Designing a nanobody against a bacterial DUF4143 protein

The target is a bacterial protein containing a DUF4143 domain, and its sequence here may cover just one domain. The site spans several strands, their neighbouring loops and one side of a helix, mixing hydrophobic and charged residues.

Target sequence: MAGPLFESLVTLTVRVAAQVHRARIGHLRTSRGDREIDLVVEGLDGQVVAIEVKLSATVGDADVRHLLWLRDQMPDDVADLVVVTTGKYAYRRPDGVAVIPLGLLGA

Starting nanobody: QLQLVESGGGLVQAGGSMRLSCAASRNIGNHPVGWHRQAPGKQRELVAKIGSFGTYYADSVKGRFTISRDNTKNTVYLQMNSLKVEDTAVYYCAARDVFELQWYWGQGTQVTVSS

Predicted structure:
């Protein structure tokens, strides 16, 4: 039960920020369902930030694989890749994915 | 099915200007449209992109190139000023919808900048 509530909170937070900045926001799923990304934010210039949401303080390689896939598909359109967590610290993974605690999102 | 047709390429002397057009076969609204280029022996690179209200430019063309959209003609333009020999490439337009994982490419138009 906590996972869906966390995802809903993150989605609301990102949606409010997207509305303030006039960005488009949506979910991405391939037609066969083999790739899924929780949130995709398209800025006014057409650049994209892709976001996964994880109810955990830790991020492993499995958590970022769909983000990295999206970057490989459209490297010219992806400005950043983010995992939102319940952790305390923001940091950047060696693969370039940003890890951002929910409490720091929007600061 | 969406078709994109580029036009306006050709030969121009360095320092000159040229305008490329990307005509869409149907209304694409405010979906992002980008201009990409590929020089001989190099990878294709994004040059400029126009989104719903904003634009993006590669550092190599900032201040020299301007992207614009005329939705009444379903056309996106790339105005290229102060052209350099380094701008020689095949220029492609692309339209896409990231949420549907759909993108469309034109066939390309050659731009050659001579010294």
């Amino acid at each position: 039960m906590a996972g869906p509530l966390f995802e809903s909170l993150v989605t609301l937070t990102v949606r409010v920020a997207a509305q303030v900045h006039r960005a488009r926001i949506g979910h991405l799923r391939t037609s066969r369902g083999d790739r899924e990304i929780d949130l995709v934010v398209e800025g006014l210039d057409g650049q994209v930030v892709a976001i996964e949401v994880k109810l955990s303080a830790t991020v492993g390689d499995a958590d970022v694989r769909h983000l990295l896939w999206l970057r490989d598909q459209m490297p010219d359109d992806v400005a950043d890749l983010v995992v939102v967590t319940t952790g305390k610290y923001a940091y950047r993974r060696p693969d370039g994915v940003a890890v951002i605690p929910l409490g720091l999102l929007g600061a | 099915q969406l078709q994109l047709v580029e036009s306006g390429g050709g030969l121009v002397q360095a320092g000159g200007s040229m305008r490329l057009s990307c005509a869409a076969s149907r209304n694409i609204g405010n979906h992002p449209v980008g201009w990409h280029r590929q020089a001989p022996g190099k990878q294709r690179e994004l040059v400029a992109k126009i989104g719903s209200f904003g634009t993006y430019y590669a550092d190599s063309v900032k201040g020299r190139f301007t992207i614009s959209r005329d939705n009444t003609k379903n056309t996106v333009y790339l105005q290229m000023n102060s052209l350099k020999v380094e701008d020689t490439a095949v220029y492609y337009c692309a339209a896409r919808d990231v949420f549907e994982l759909q993108w469309y490419w034109g066939q390309g138009t050659q731009v050659t900048v001579s010294s």

Numbering is sequential along each chain, not by an antibody scheme. All structures and binding outcomes here are computed rather than measured. Each variant is compared with the parent, the best design so far, and all replacements are in the nanobody.

What happens on changing Gly54 to Tyr and Arg96 to Asn? Gly54, in CDR2, shares a backbone hydrogen bond with target Leu44, while Arg96, in CDR3, lies against target Met74 and forms a salt bridge with Asp77.

The variant scores below the parent and cannot be placed reliably. Losing the salt bridge or crowding the loop could be responsible.

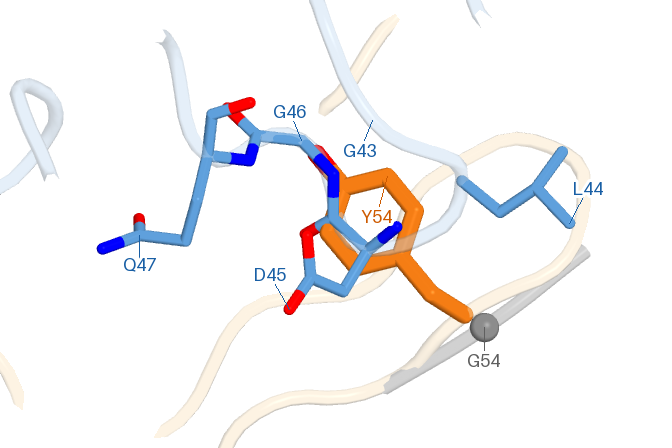
Gly54 to Tyr overlaid on the parent's pose near target Leu44 and Asp45, with the old residue gray, the new orange and the target blue. Throughout, dashed lines are the polar contacts of just the one model drawn; only those that persist from model to model count as bonds in the text.

How do Gly51 to Asn and Trp103 to Ala fare? Gly51, in CDR2, skims target Leu44, Asp45 and Gly46, and Trp103, in CDR3, rests on target Met74.

The modelled interface deteriorates, and no dependable pose emerges. Asparagine may fit poorly, or alanine may sacrifice useful hydrophobic contact.

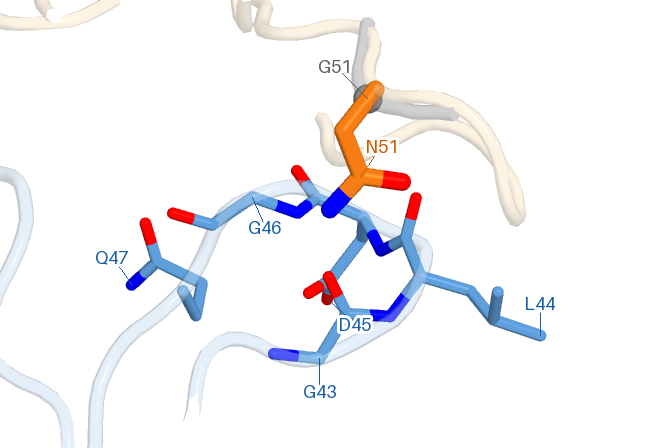
Gly51 to Asn overlaid on the parent's pose, beside target Leu44 to Gly46.

What about Gly51 to Arg with Thr55 to Asp? Both original CDR2 residues lightly touch target Asp45.

The pair is predicted to be damaging, leaving the pose uncertain. Arginine may be too bulky, and aspartate could repel target Asp45.

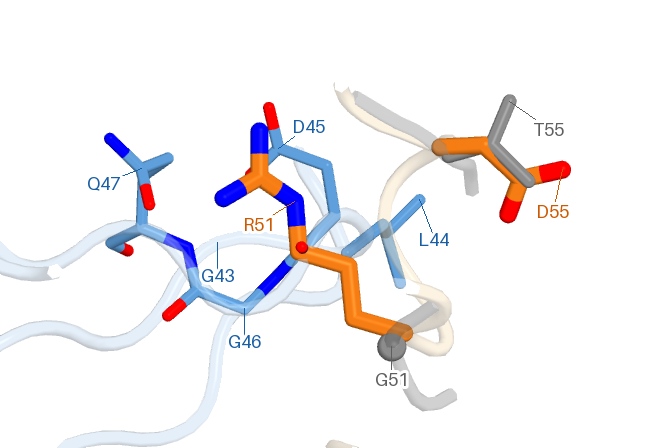
Gly51 to Arg and Thr55 to Asp on the parent's pose, near target Asp45.

What follows from Pro32 to His and Phe99 to Gln? Pro32, in CDR1, contacts target Glu42 and Gly46. Phe99, in CDR3, covers target Arg24, Ile25, Gly26, Val40 and Glu42.

This variant scores below the parent, with no trustworthy placement. A polar amide probably substitutes poorly for a ring lying across strands, though histidine may contribute.

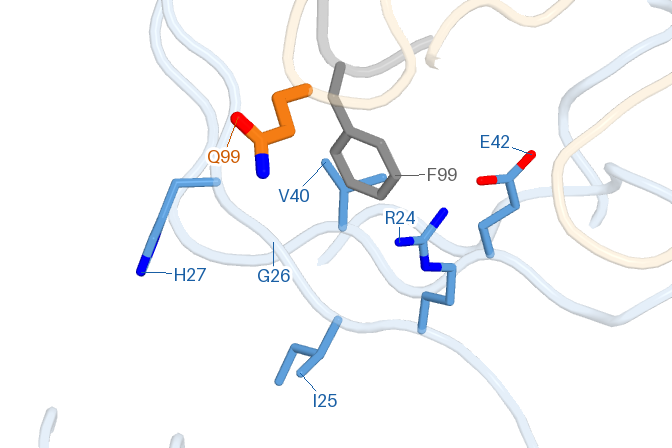
Phe99 to Gln among target Arg24, Gly26, Val40 and Glu42.

Suppose Pro32 to Lys accompanies Ser52 to Val: what then? The proline sits against target Glu42 and Gly46, and Ser52, in CDR2, pairs backbones with target Leu44.

The modelled interface deteriorates and its geometry is unclear. Losing proline's rigidity or adding a branched valine might distort the loops.

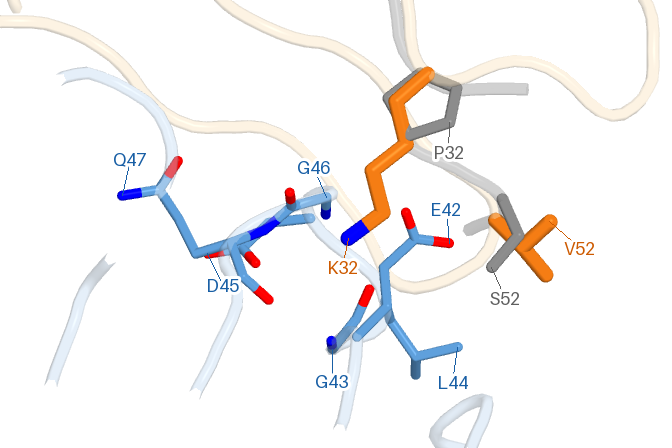
Pro32 to Lys and Ser52 to Val on the parent's pose, near target Glu42 and Leu44.

How does Gly54 to Tyr fare alongside Arg96 to His? At stake are glycine's backbone bond to target Leu44 and arginine's contacts with target Met74 and Asp77.

The combination is predicted to be damaging, again without a reliable pose. Histidine, like asparagine, lacks arginine's reach and dependable charge, but the tyrosine common to both variants could equally explain them.

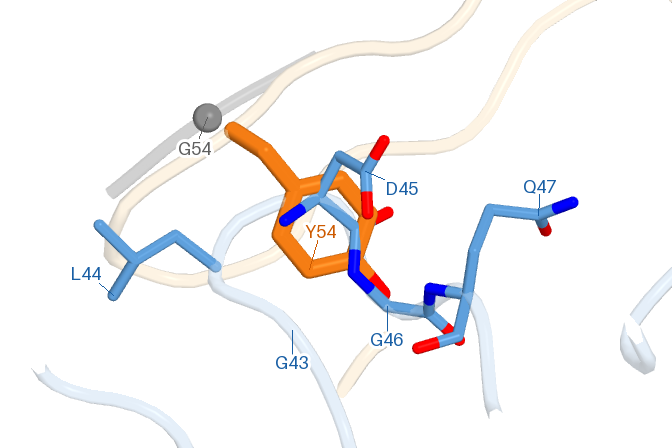
Gly54 to Tyr on the parent's pose, beside target Gly43 to Gln47.

What is the effect of Thr55 to Lys and Tyr56 to Asn? Both CDR2 residues only brush target Asp45.

The variant scores about level with the parent, which stays. Both new residues graze target Asp45, Asn56 also grazes Gln47, and nanobody Arg96 gains bonds to target Glu42 and Gly46. These two positions seem peripheral.

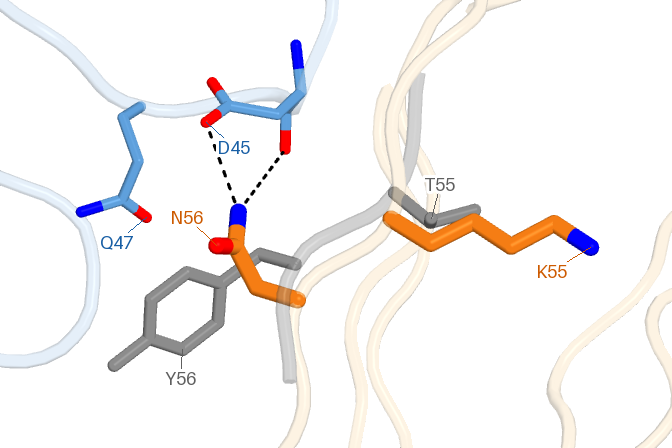
Thr55 to Lys and Tyr56 to Asn near target Asp45 and Gln47.

What comes of Gly51 to Ala with Ser52 to Arg? The glycine skims the target loop around Asp45, and the serine bonds to target Leu44 through its backbone.

The pair is predicted to be tolerated, without a gain, and is not kept. Ala51 meets target Asp45, while Arg52 bonds to target Arg22's backbone and lies against the like-charged Arg24. Nanobody Arg96 gains contacts as Pro32 and Lys49 lose some, so the effects may cancel.

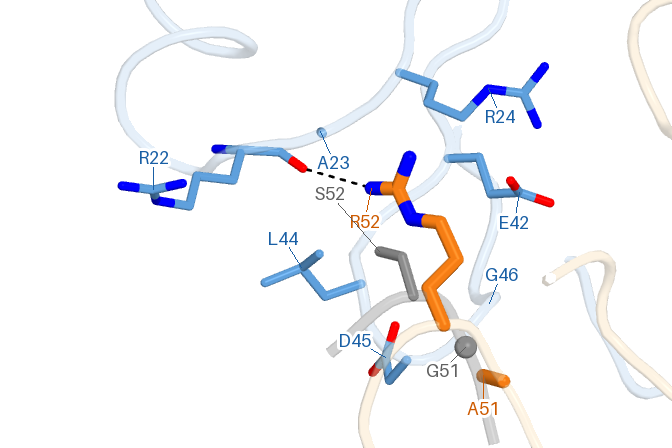
Gly51 to Ala and Ser52 to Arg near target Arg22, Arg24 and Asp45.

And if Ser52 to Arg comes with Asn30 to Asp? Ser52 pairs with target Leu44, while Asn30, in CDR1, has no steady contact.

The modelled interface improves, and this becomes the parent. Arg52 keeps the Leu44 bond, contacts target Arg22 and Arg24, and forms a salt bridge with target Glu42. Asp30 just reaches Arg24 and may offset the nearby positive charges, though its contribution is not isolated.

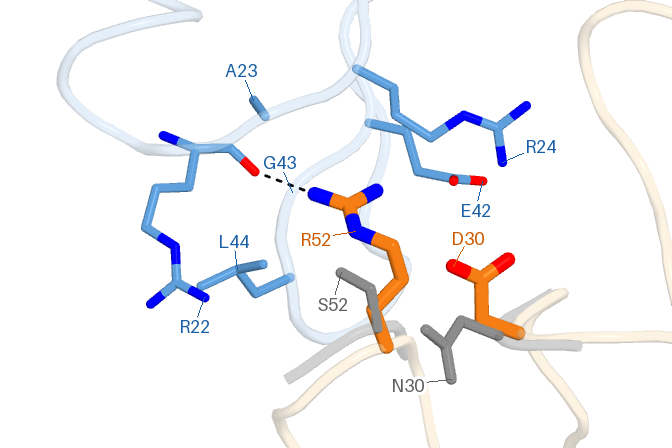
Ser52 to Arg and Asn30 to Asp near target Arg22, Arg24 and Glu42.

What does Trp103 to Phe do alone? The tryptophan rests on target Met74.

It is predicted to be tolerated, scoring about level, and the parent stays. Phenylalanine also contacts Met74, suggesting that a smaller ring suffices.

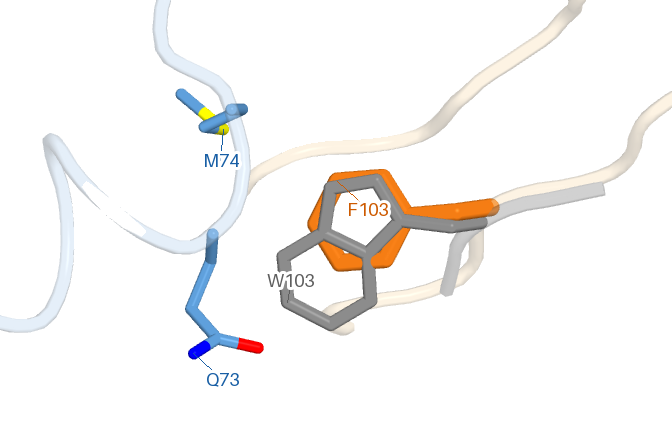
Trp103 to Phe beside target Gln73 and Met74.

What if His31 to Leu joins Trp103 to Phe? His31, in CDR1, has no steady target contact, and Trp103 still touches target Met74.

This variant scores above the parent, and both replacements carry forward. Phe103 keeps the Met74 contact, nanobody Lys49 regains its bond to target Gly46, and Arg52 loses its salt bridge. Since Phe103 alone is neutral, Leu31 seems to make the difference, yet it has no steady contact to explain why.

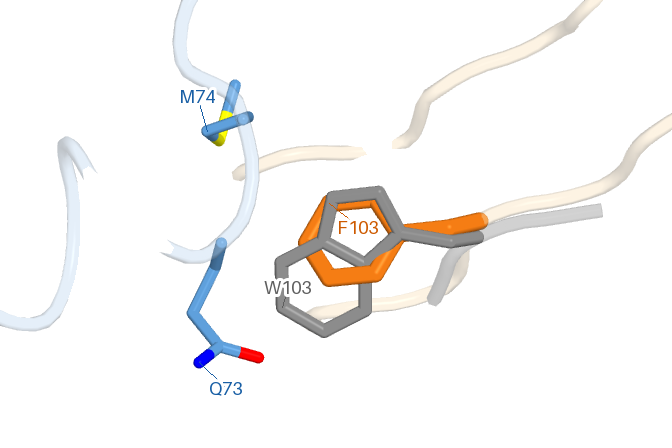
Trp103 to Phe with target Gln73 and Met74.

How do Thr55 to Lys and Phe99 to Arg compare with this parent? Thr55 grazes target Asp45, and Phe99 covers the target strands around Gly26 and Val40.

They score far below it, with no credible pose. Lys55 is tolerated in an earlier variant, so suspicion falls on exchanging the ring for a charge beside target Arg24.

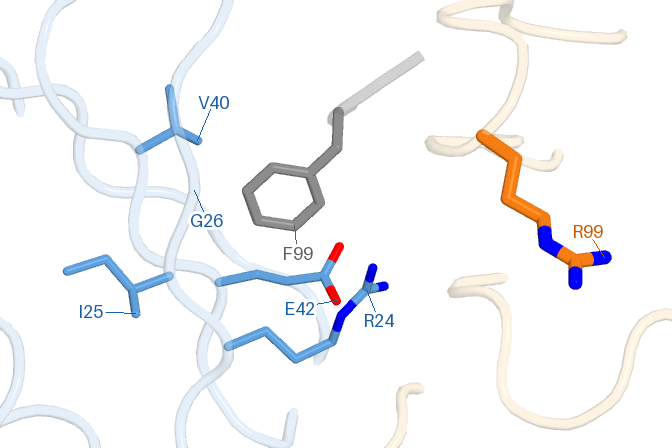
Phe99 to Arg on the parent's pose, among target Arg24, Gly26 and Val40.

What results from Leu101 to Gly? This CDR3 leucine lies against target Leu28, Thr30 and Trp69.

The replacement is predicted to be advantageous and is kept. Gly101 hardly reaches those residues, but nanobody Val98 gains target Leu70, Phe99 pairs backbones with target Arg29, and Arg52 recovers its salt bridge. Hydrogen bonds to target Asp76 and Gly46 disappear. A smaller, more flexible residue plausibly lets CDR3 settle closer.

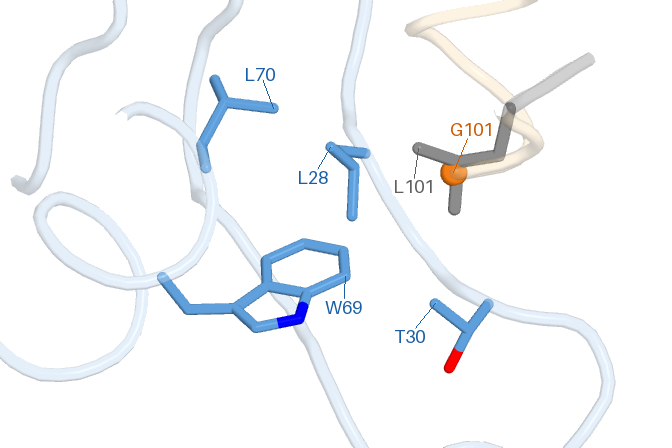
Leu101 to Gly near target Leu28, Thr30, Trp69 and Leu70.

Where do Lys49 to Asn and Arg96 to Ile lead? Both original residues form salt bridges with target Asp77. Lys49, in CDR2, also bonds to target Gln47, and Arg96 touches target Met74.

The modelled interface deteriorates sharply. Asn49 bonds to target Asp45's backbone and Ile96 retains Met74, but both salt bridges vanish. Leaving Asp77 without these partners is the likely cost.

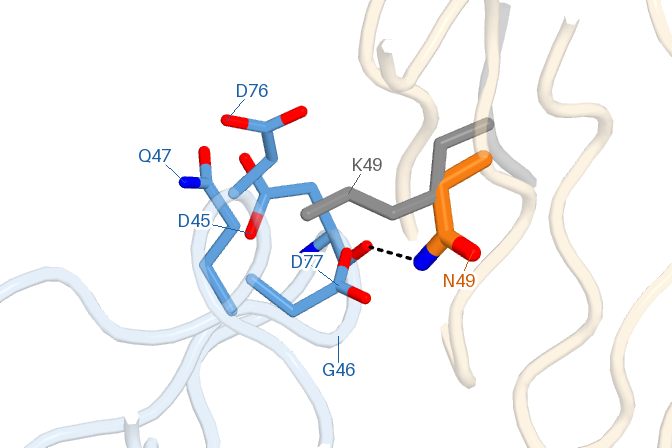
Lys49 to Asn near target Asp45, Gln47 and Asp77.

What about Gly54 to Ser with Phe103 to Glu? Gly54 bonds to target Leu44, and Phe103 now nestles against target Trp69, Leu70, Gln73 and Met74.

The pair is predicted to be severely damaging, and its placement is unresolved. Glutamate probably suits this largely hydrophobic patch poorly, although serine may also disturb CDR2.

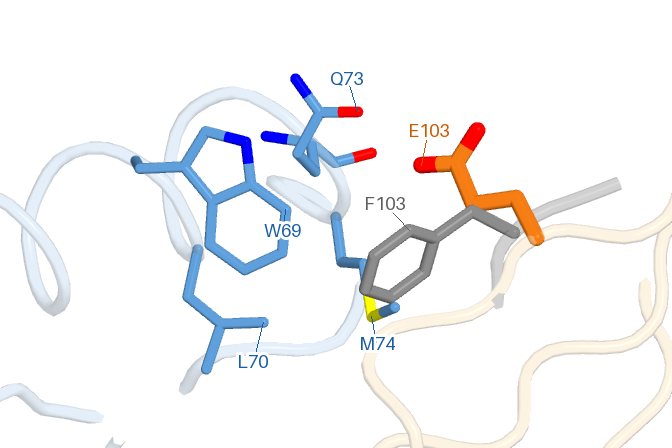
Phe103 to Glu beside target Trp69, Leu70, Gln73 and Met74.

How does the design respond to Arg52 to Pro and Gly54 to Ala? Both original residues pair backbones with target Leu44, and Arg52 also engages target Arg22, Arg24 and Glu42.

It scores below the parent. Pro52 only grazes Leu44, Ala54 leans on target Leu44 and Asp45, and both backbone bonds are gone. Proline's constrained backbone, which lacks an amide hydrogen, may disrupt the pairing, as might losing glycine's flexibility.

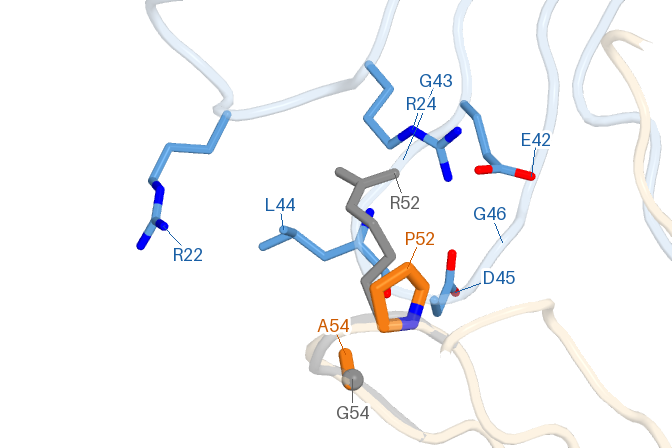
Arg52 to Pro and Gly54 to Ala near target Arg22, Glu42 and Leu44.

What happens with Arg52 to His and Phe99 to Gln? Arg52 spans target Arg22, Arg24, Glu42 and Leu44, while Phe99 covers the strands and bonds to target Arg29.

The modelled interface deteriorates greatly, leaving no convincing pose. Every variant lacking Phe99 fares poorly, which suggests that the ring matters, although none changes it alone.

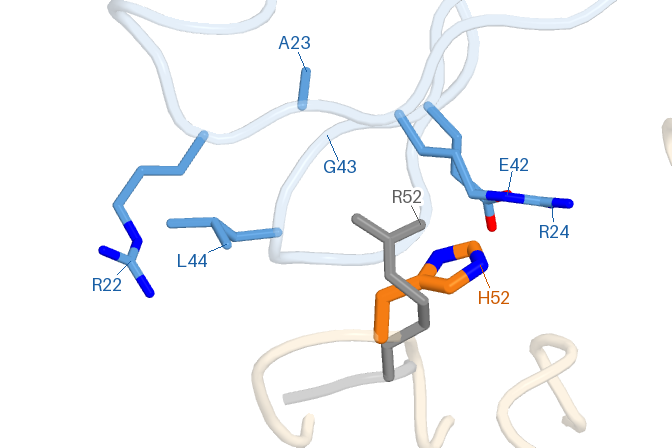
Arg52 to His among target Arg22, Arg24, Glu42 and Leu44.

What do Gly51 to Ala and Phe53 to Glu bring? Gly51 skims the target loop around Asp45, and Phe53, also in CDR2, rests on target Leu44 and bonds to its backbone.

The variant scores above the parent and is kept. Ala51 meets Asp45, and Glu53 preserves both Leu44 contacts while adding a salt bridge to target Arg22. Nanobody Pro32 loses its packing and Arg52 its salt bridge. The new charge pair is a plausible cause, though alanine may share the credit.

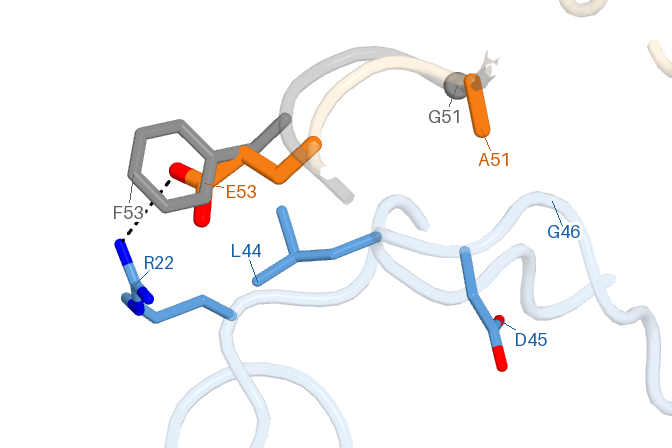
Gly51 to Ala and Phe53 to Glu near target Arg22, Leu44 and Asp45.

This is the best design overall, scoring far above the start with a confidently predicted interface. It carries Asn30 to Asp, His31 to Leu, Gly51 to Ala, Ser52 to Arg, Phe53 to Glu, Leu101 to Gly and Trp103 to Phe.

Final nanobody: QLQLVESGGGLVQAGGSMRLSCAASRNIGDLPVGWHRQAPGKQRELVAKIAREGTYYADSVKGRFTISRDNTKNTVYLQMNSLKVEDTAVYYCAARDVFEGQFYWGQGTQVTVSS

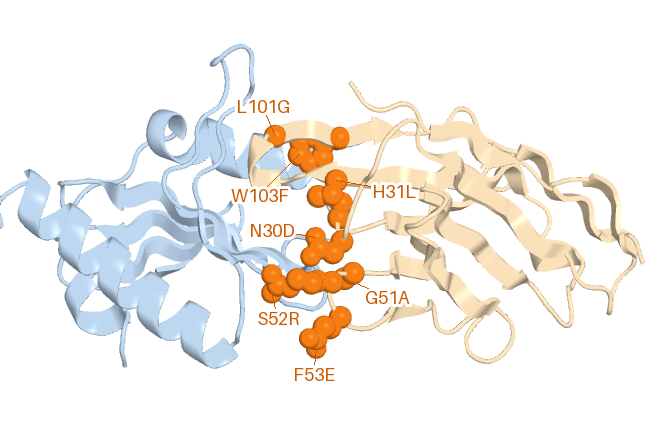
The final complex, with the target pale blue, the nanobody pale orange and side chains that differ from the start as orange spheres.

Against this target, the predictions favor a hydrophobic CDR3: Val98 against target Val40, Val48, Leu70 and Met74, an aromatic ring at 99 across the strands, and another at 103 by the helix. Glycine is preferred to leucine at 101, despite touching less.

They also favor complementary charges, with nanobody Lys49 and Arg96 facing target Asp77, and nanobody Asp30 and Glu53 pairing with target Arg24 and Arg22 respectively. In CDR2, Arg52 and Glu53 hold the backbone of target Leu44, flanked by small residues, alanine at 51 and glycine at 54.

The changes to avoid, inferred from paired replacements, are polar or charged residues at 99, loss of the ring at 103, loss of positive charge at 49 and 96, bulk at 51 or 54, and proline at 52.